# Changing the interface of an antibody Fv against flavodoxin

The target was flavodoxin from Gammaproteobacteria.

Target sequence: MKIGLFYGSTTCYTQIVAEKIQVLLTADPSLPDGSSVTLHNIKDQPLTLMTDYDLLILGISTWDFGELQEDWEAHWDDITQVDLSGKIVAIYGMGDQLGYAEWFQDAVGMLHQAIAPQDCIRIGFWPTAGYDFIASKAVTADGAWFYGLALDEENQYDQTDQRLNLWLTQLMNELVAL

Starting Fv, with each chain numbered sequentially: VH: QVQLQESGPGLVKPSETLSLTCTVSGFLEHGYNWHWVRQAPGKGLEWLGVISYRGRAIYNTPFTSRLTISVDTSKNQFSLKLSSVTAADTAVYYCARDHHNGFDHWGQGTLVTVSS VL: EIVLTQSPDFQSVTPKEKVTITCRASQSIRKYLHWYQQKPDQSPKLLIKHASTLLSGIPSRFSGSGSGTDFTLTINSLEAEDAATYYCQQSYSPPFTFGQGTKLEIK

The predicted pose of the binder on its target:
Amino acid sequence: MKIGLFYGSTTCYTQIVAEKIQVLLTADPSLPDGSSVTLHNIKDQPLTLMTDYDLLILGISTWDFGELQEDWEAHWDDITQVDLSGKIVAIYGMGDQLGYAEWFQDAVGMLHQAIAPQDCIRIGFWPTAGYDFIASKAVTADGAWFYGLALDEENQYDQTDQRLNLWLTQLMNELVAL
Amino acid sequence: QVQLQESGPGLVKPSETLSLTCTVSGFLEHGYNWHWVRQAPGKGLEWLGVISYRGRAIYNTPFTSRLTISVDTSKNQFSLKLSSVTAADTAVYYCARDHHNGFDHWGQGTLVTVSS
Amino acid sequence: EIVLTQSPDFQSVTPKEKVTITCRASQSIRKYLHWYQQKPDQSPKLLIKHASTLLSGIPSRFSGSGSGTDFTLTINSLEAEDAATYYCQQSYSPPFTFGQGTKLEIK
């Protein structure tokens, strides 16, 4: 299975998480022999490389008052030109639920909506339980789920490793159920 | 420690534009937001607006038509322009930094008087 | 717009007394309420974030409580240097409004 990890990172937290995901997946015995996990910083590499992969893991932080991370913003129009039909896509995000509570993980929601027209298979929705925020574009209509893993290095940094392990286990289970 | 300093003219004529600059010691950084707050003589604090490091701004509703806040990261400055001023705009103007929504650092304030 | 109403507007107080200032929001702002102290001819100074979190360097006689619509700033043994005007401010939703202020004077 070819796994591509595409991320935009301004302050390195999103990149650090991408590297942790690569280490954890490379060590995961449930992946078939010959599986690969490749990191792509979208600052340096085009989104068209996404077509080379079976599973895409997309990393995006939320900035300002609910705005996209700068590298994702710079390449935003390219998303519509990449054919993701039939690709399996999981998203993770960085946010600050205390400092930007009205816009928590908004970039995850924006990315989810941007890829929706491309008939990709979405996995890796994450519970909103355990978070304290005002509003988010990244939540389902019933408010029970984020469209991706919600990480918060400012306020809940001590939960990141546990959340990553649980989320990746969830992704592997979701893949098997496809 | 971050320090903020307001600068600009202390006297502005009615109908003209009030223009102030806040200089930040050190660098403007991601993760902080930059506010303008004013206080008319003998009155309370009034929030004017906020700008992010990347230049995204939110303004208090009464000011949306005549207030502009801008940031120049190369100079470690953010600025306020308030057009069409009247005597009601006479106040001490403060710049401030927020960290997790609290305004933890403030400039000394500068009095701006609107008078002919 | 979220209106913050402080009580009292003014209080003359004796040193070493306990002082209570209230702030009531026109709608729930959960914990997104902050307290500032402003001495004459000085800039405001942040005392408490998110209703109850005391900032580093602020004397422990200051405390905050409340959630939702009703908030309280308490000074548990007033010192002469605490004579100032106190403001609450909300960060729940823009515009980030202030209360009208409470002035404390020493008797």

None of these binders was made or assayed, so every structure and every effect on binding is a computed prediction.

## CDR-H3 and CDR-L3

Step 1 was H:H100→Q (H: and L: mark the binder's heavy and light chains, and target residues have no prefix). The change was predicted to help binding. The histidine had hydrogen-bonded to D96 and rested against L98. The glutamine kept L98, added contact with G99 and hydrogen-bonded to N155 on another target loop, while H:R56 gained a salt bridge to E73. The D96 bond was absent here, although later models showed the glutamine making it too. A flexible amide that can both donate and accept hydrogen bonds probably suited the gap between these loops. This design became the running best.

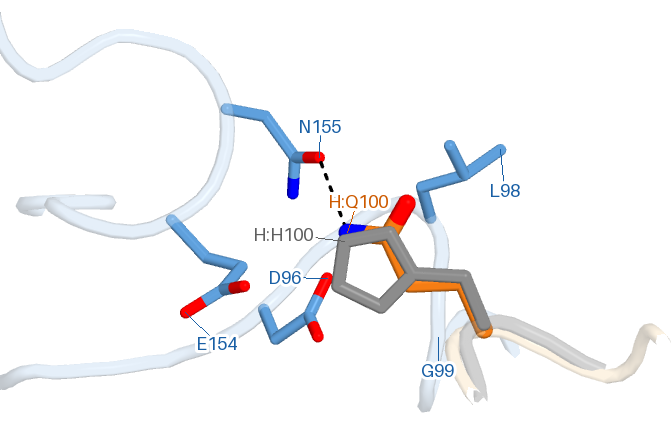
H:H100→Q, with the old side chain in gray, the new one in orange and target residues D96, L98, G99, E154 and N155 in blue. Each close-up shows one of several predicted models, with close polar atoms joined by dashes; a bond that most other predictions lack is treated as absent in the text.

Step 2 was L:P94→H. With it present, the binder's predicted hold on the target tightened. The proline had only grazed E102 and W103, whereas the histidine hydrogen-bonded to E102 and lay against W103. Histidine offers a donor for a carboxylate and a flat ring for an aromatic neighbor, which likely explained the gain. The change joined H:Q100 in the running best.

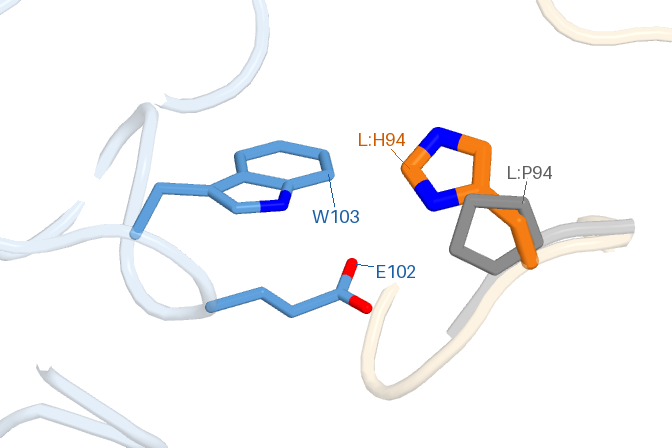
L:P94→H beside target residues E102 and W103.

In step 3, with H:N101→S, the binder was predicted to grip the target far worse. The asparagine had hydrogen-bonded to the backbone of G99. The serine variant could not be placed reliably on the target, so there were no new contacts to interpret. Serine is shorter and may have been unable to reach that backbone. The running best kept H:N101.

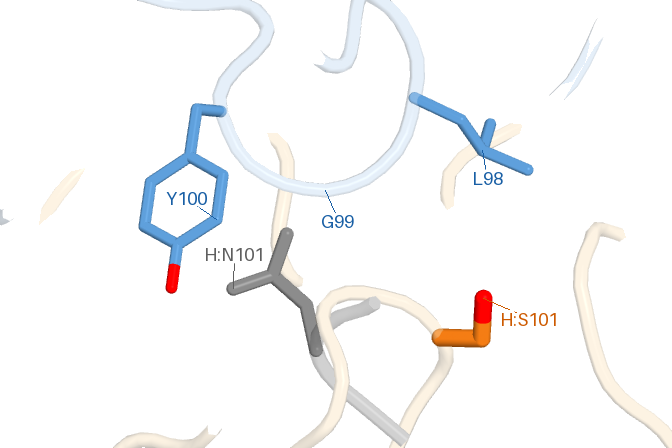
H:N101→S, with the variant laid onto the earlier design's pose, near target residues L98, G99 and Y100.

## The CDR1 loops

Step 4 was H:H30→Y, and predicted binding stayed about level. Both rings sat against T10 and W63, and the tyrosine added a hydrogen bond to E70. A new bond can be worth little when its partners must give up water to form it, which may have been the case here. The change was not kept.

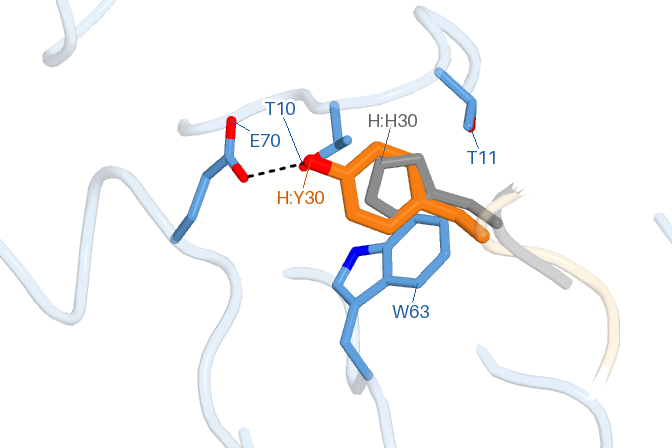
H:H30→Y among target residues T10, T11, W63 and E70.

In step 5, the L:Y32→W change was computed to be roughly neutral for binding. The tyrosine had touched A101 and I134. The larger tryptophan kept both, spread onto L98, D132 and F133, and hydrogen-bonded to the L98 backbone. The contacts did not explain why this wider footprint brought no clear benefit. The running best stayed as it was.

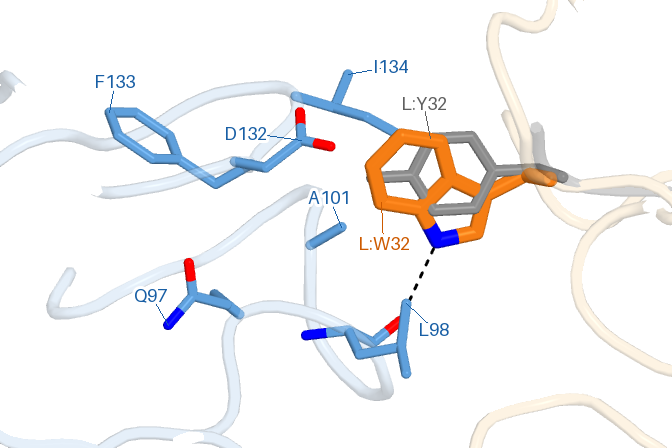
L:Y32→W with target residues Q97, L98, A101, D132, F133 and I134.

## CDR-H2 and the CDR3 loops

Step 6 was H:I58→R. With the arginine present, the modelled hold on the target was little changed. The isoleucine had leaned on F65 and W103, and the arginine kept only F65. Meanwhile L:H94 gained contact with F65 and lost its hydrogen bond to E102. The aliphatic stem of arginine may have replaced enough of the isoleucine to even things out. The running best retained H:I58.

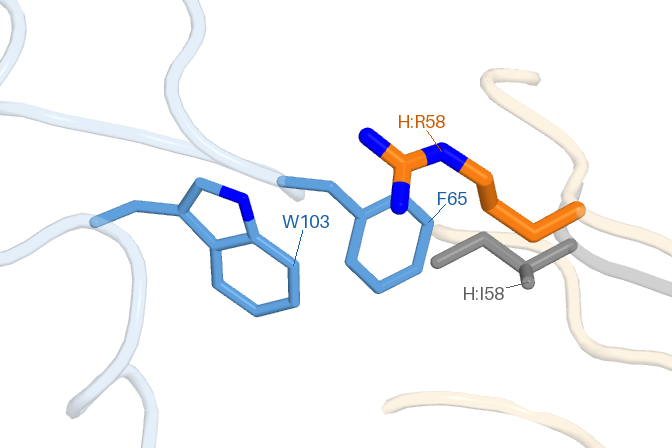
H:I58→R next to target residues F65 and W103.

In step 7, with H:R54→H/H:Q100→N, the binder was expected to grip the target worse. H:R54 had formed salt bridges with D64 and E73 and a hydrogen bond to the L68 backbone. The histidine reached only D64, which it touched and hydrogen-bonded to. H:N100, one methylene shorter than glutamine, stayed against L98 but lost G99 and the hydrogen bonds to D96 and N155. H:H30 also came away from T10. Both replacements seemed to lack reach, but their shares of the loss could not be separated. Neither was kept.

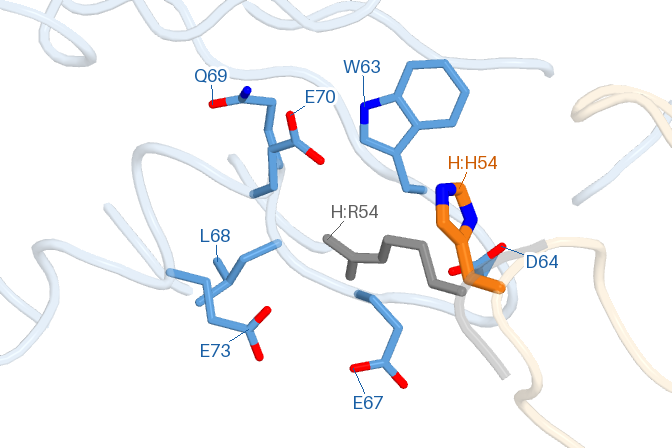
H:R54→H with nearby target residues including D64, L68 and E73.

Step 8 was L:Y92→R, and computed binding remained about level. Tyrosine and arginine both lay against I134, suggesting that this contact did not need an aromatic ring. L:H94 again lost its bond to E102 at no clear cost, so that bond was probably not the whole reason for the gain in step 2. L:Y92 stayed in the running best.

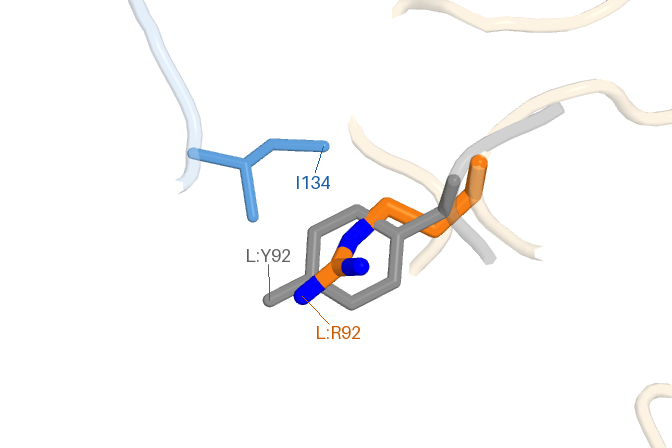
L:Y92→R beside target residue I134.

In step 9, the H:R56→K/L:S93→D changes were predicted to be about neutral for binding. The lysine preserved the arginine's contacts with D64, F65 and E67 but lost the salt bridges to E67 and E73. L:S93 had only brushed E102, and the aspartate put a negative charge close to that glutamate. Both shifts looked unfavorable, so the contacts did not account for the level result. The pair was not carried forward.

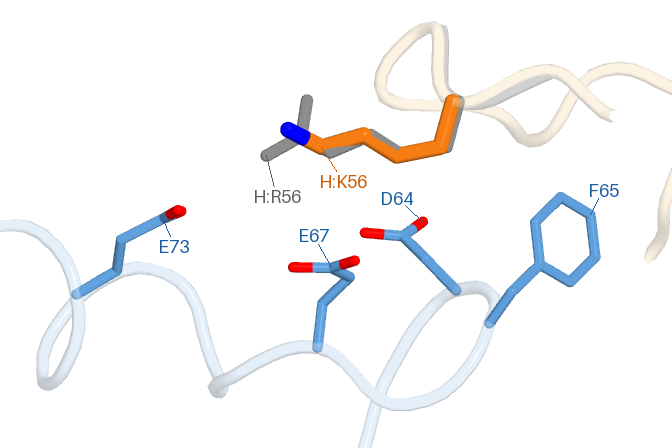
H:R56→K facing target residues D64, F65, E67 and E73.

Step 10 was H:R54→V. With the valine present, the predicted hold loosened sharply. Valine still touched D64 but could not replace the salt bridges to D64 and E73 or the hydrogen bond to the L68 backbone. Its neighbors suffered too: H:S52 lost its hydrogen bond to D64, and H:R56 no longer rested on that residue. This single change suggested that the acidic patch favored a long, positively charged donor here, consistent with step 7. The running best kept H:R54.

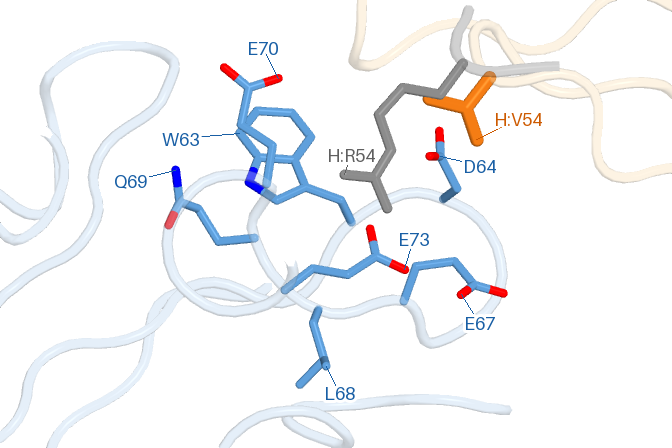
H:R54→V with nearby target residues including D64, E67, L68 and E73.

## The CDR1 loops and CDR-L2

In step 11, with H:N33→D/L:Y32→W, the binder was predicted to grip the target better. The aspartate did what the asparagine had done, sitting against F65 and Y100 and hydrogen-bonding to Y100. The tryptophan kept the tyrosine's contacts with A101 and I134, added L98 and D132, and hydrogen-bonded to the L98 backbone.

Because L:Y32→W alone had been neutral on the same background in step 5, the gain appeared to need H:D33, either by itself or together with the tryptophan. A carboxylate may accept a stronger hydrogen bond from the Y100 hydroxyl, but the unchanged contacts could not establish that, and H:N33→D was never tried alone. Both changes entered the running best.

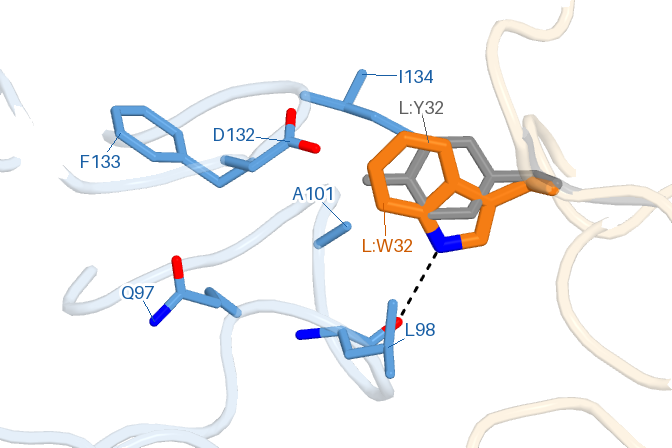
L:Y32→W among target residues Q97, L98, A101, D132, F133 and I134.

Step 12 was L:R30→M/L:H50→V, and predicted binding dropped steeply. L:R30 had made a salt bridge to D132 and a hydrogen bond to the F133 backbone, while the methionine only skimmed F133 and I134. L:H50 had rested on L98, while the valine found no lasting contact. In addition, L:W32 lost its bond to the L98 backbone and its contact with D132, and H:N101 no longer nestled against G99. The nonpolar replacements seemed to unsettle this whole side of the interface, though neither could be blamed individually. Both were discarded.

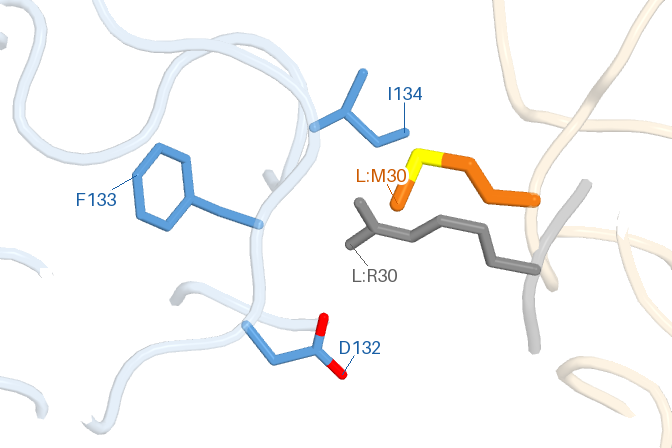
L:R30→M beside target residues D132, F133 and I134.

## Across the heavy-chain loops

In step 13, the H:H30→Y/H:A57→T changes were modelled as roughly neutral for binding. The tyrosine covered T10 and W63 as the histidine had, this time without a bond to E70. The threonine, like the alanine before it, made only glancing contact with F65. The nearly unchanged contacts fitted the outcome, and the running best took neither change.

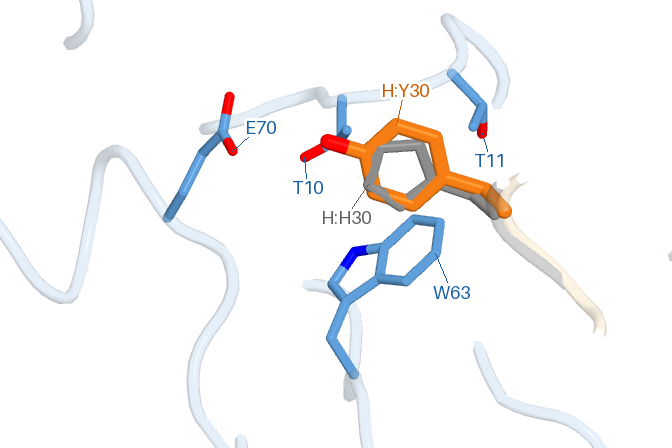
H:H30→Y near target residues T10, T11, W63 and E70.

Step 14 was H:S52→T/H:N101→S. With both present, the binder's expected hold loosened greatly. The threonine kept the serine's hydrogen bond to D64 and its contacts with D64 and F65. H:S101, however, lost the bond to the G99 backbone and scarcely reached L98 or G99, and H:D33 lost contact with F65. H:N101→S was the likelier cause, given its effect alone in step 3, although a cost from the threonine could not be excluded. Neither change was kept.

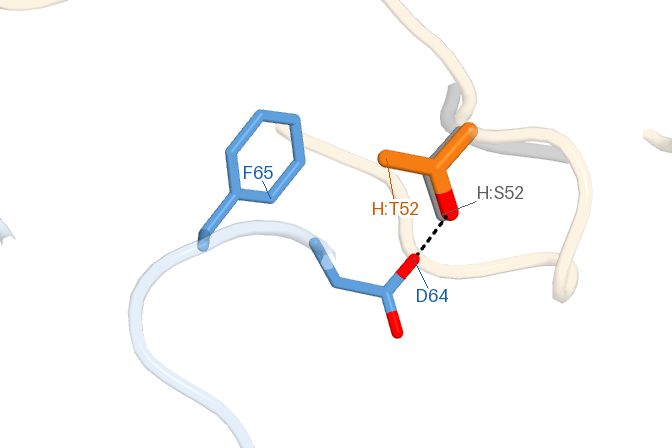
H:S52→T next to target residues D64 and F65.

## The whole interface

The best design overall came from step 11 and carried H:N33→D/H:H100→Q/L:Y32→W/L:P94→H. It was predicted to bind far better than the starting Fv, and its interface was modelled with confidence.

Final sequence: VH: QVQLQESGPGLVKPSETLSLTCTVSGFLEHGYDWHWVRQAPGKGLEWLGVISYRGRAIYNTPFTSRLTISVDTSKNQFSLKLSSVTAADTAVYYCARDHQNGFDHWGQGTLVTVSS VL: EIVLTQSPDFQSVTPKEKVTITCRASQSIRKWLHWYQQKPDQSPKLLIKHASTLLSGIPSRFSGSGSGTDFTLTINSLEAEDAATYYCQQSYSHPFTFGQGTKLEIK

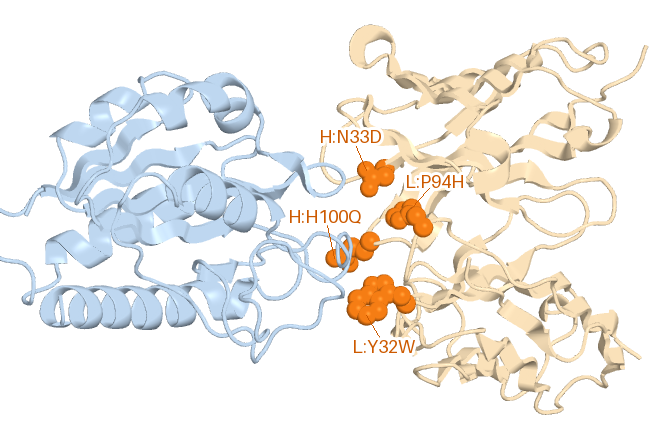
The whole final complex, with the target in pale blue, the binder in pale orange and the side chains that differ from the start as orange spheres.

On this acidic target, the predictions favored side chains able to reach carboxylates and loop backbones. The clearest cases were arginine at H:54, spanning D64, E73 and the L68 backbone, and asparagine at H:101, bonded to the G99 backbone. They also favored glutamine at H:100 between D96 and N155, histidine at L:94 beside E102 and W103, and aspartate at H:33 against Y100 when paired with tryptophan at L:32. Keeping L:R30 at D132 and L:H50 at L98 was favored too, though those were only changed together.

The replacements tried at H:30, H:56, H:57, H:58, L:92 and L:93 made little predicted difference, even where a hydrogen bond or salt bridge came or went. What the predictions argued against was shortening the CDR-H3 amides, especially H:N101, and trading H:R54 or the L:R30 and L:H50 pair for smaller or nonpolar side chains.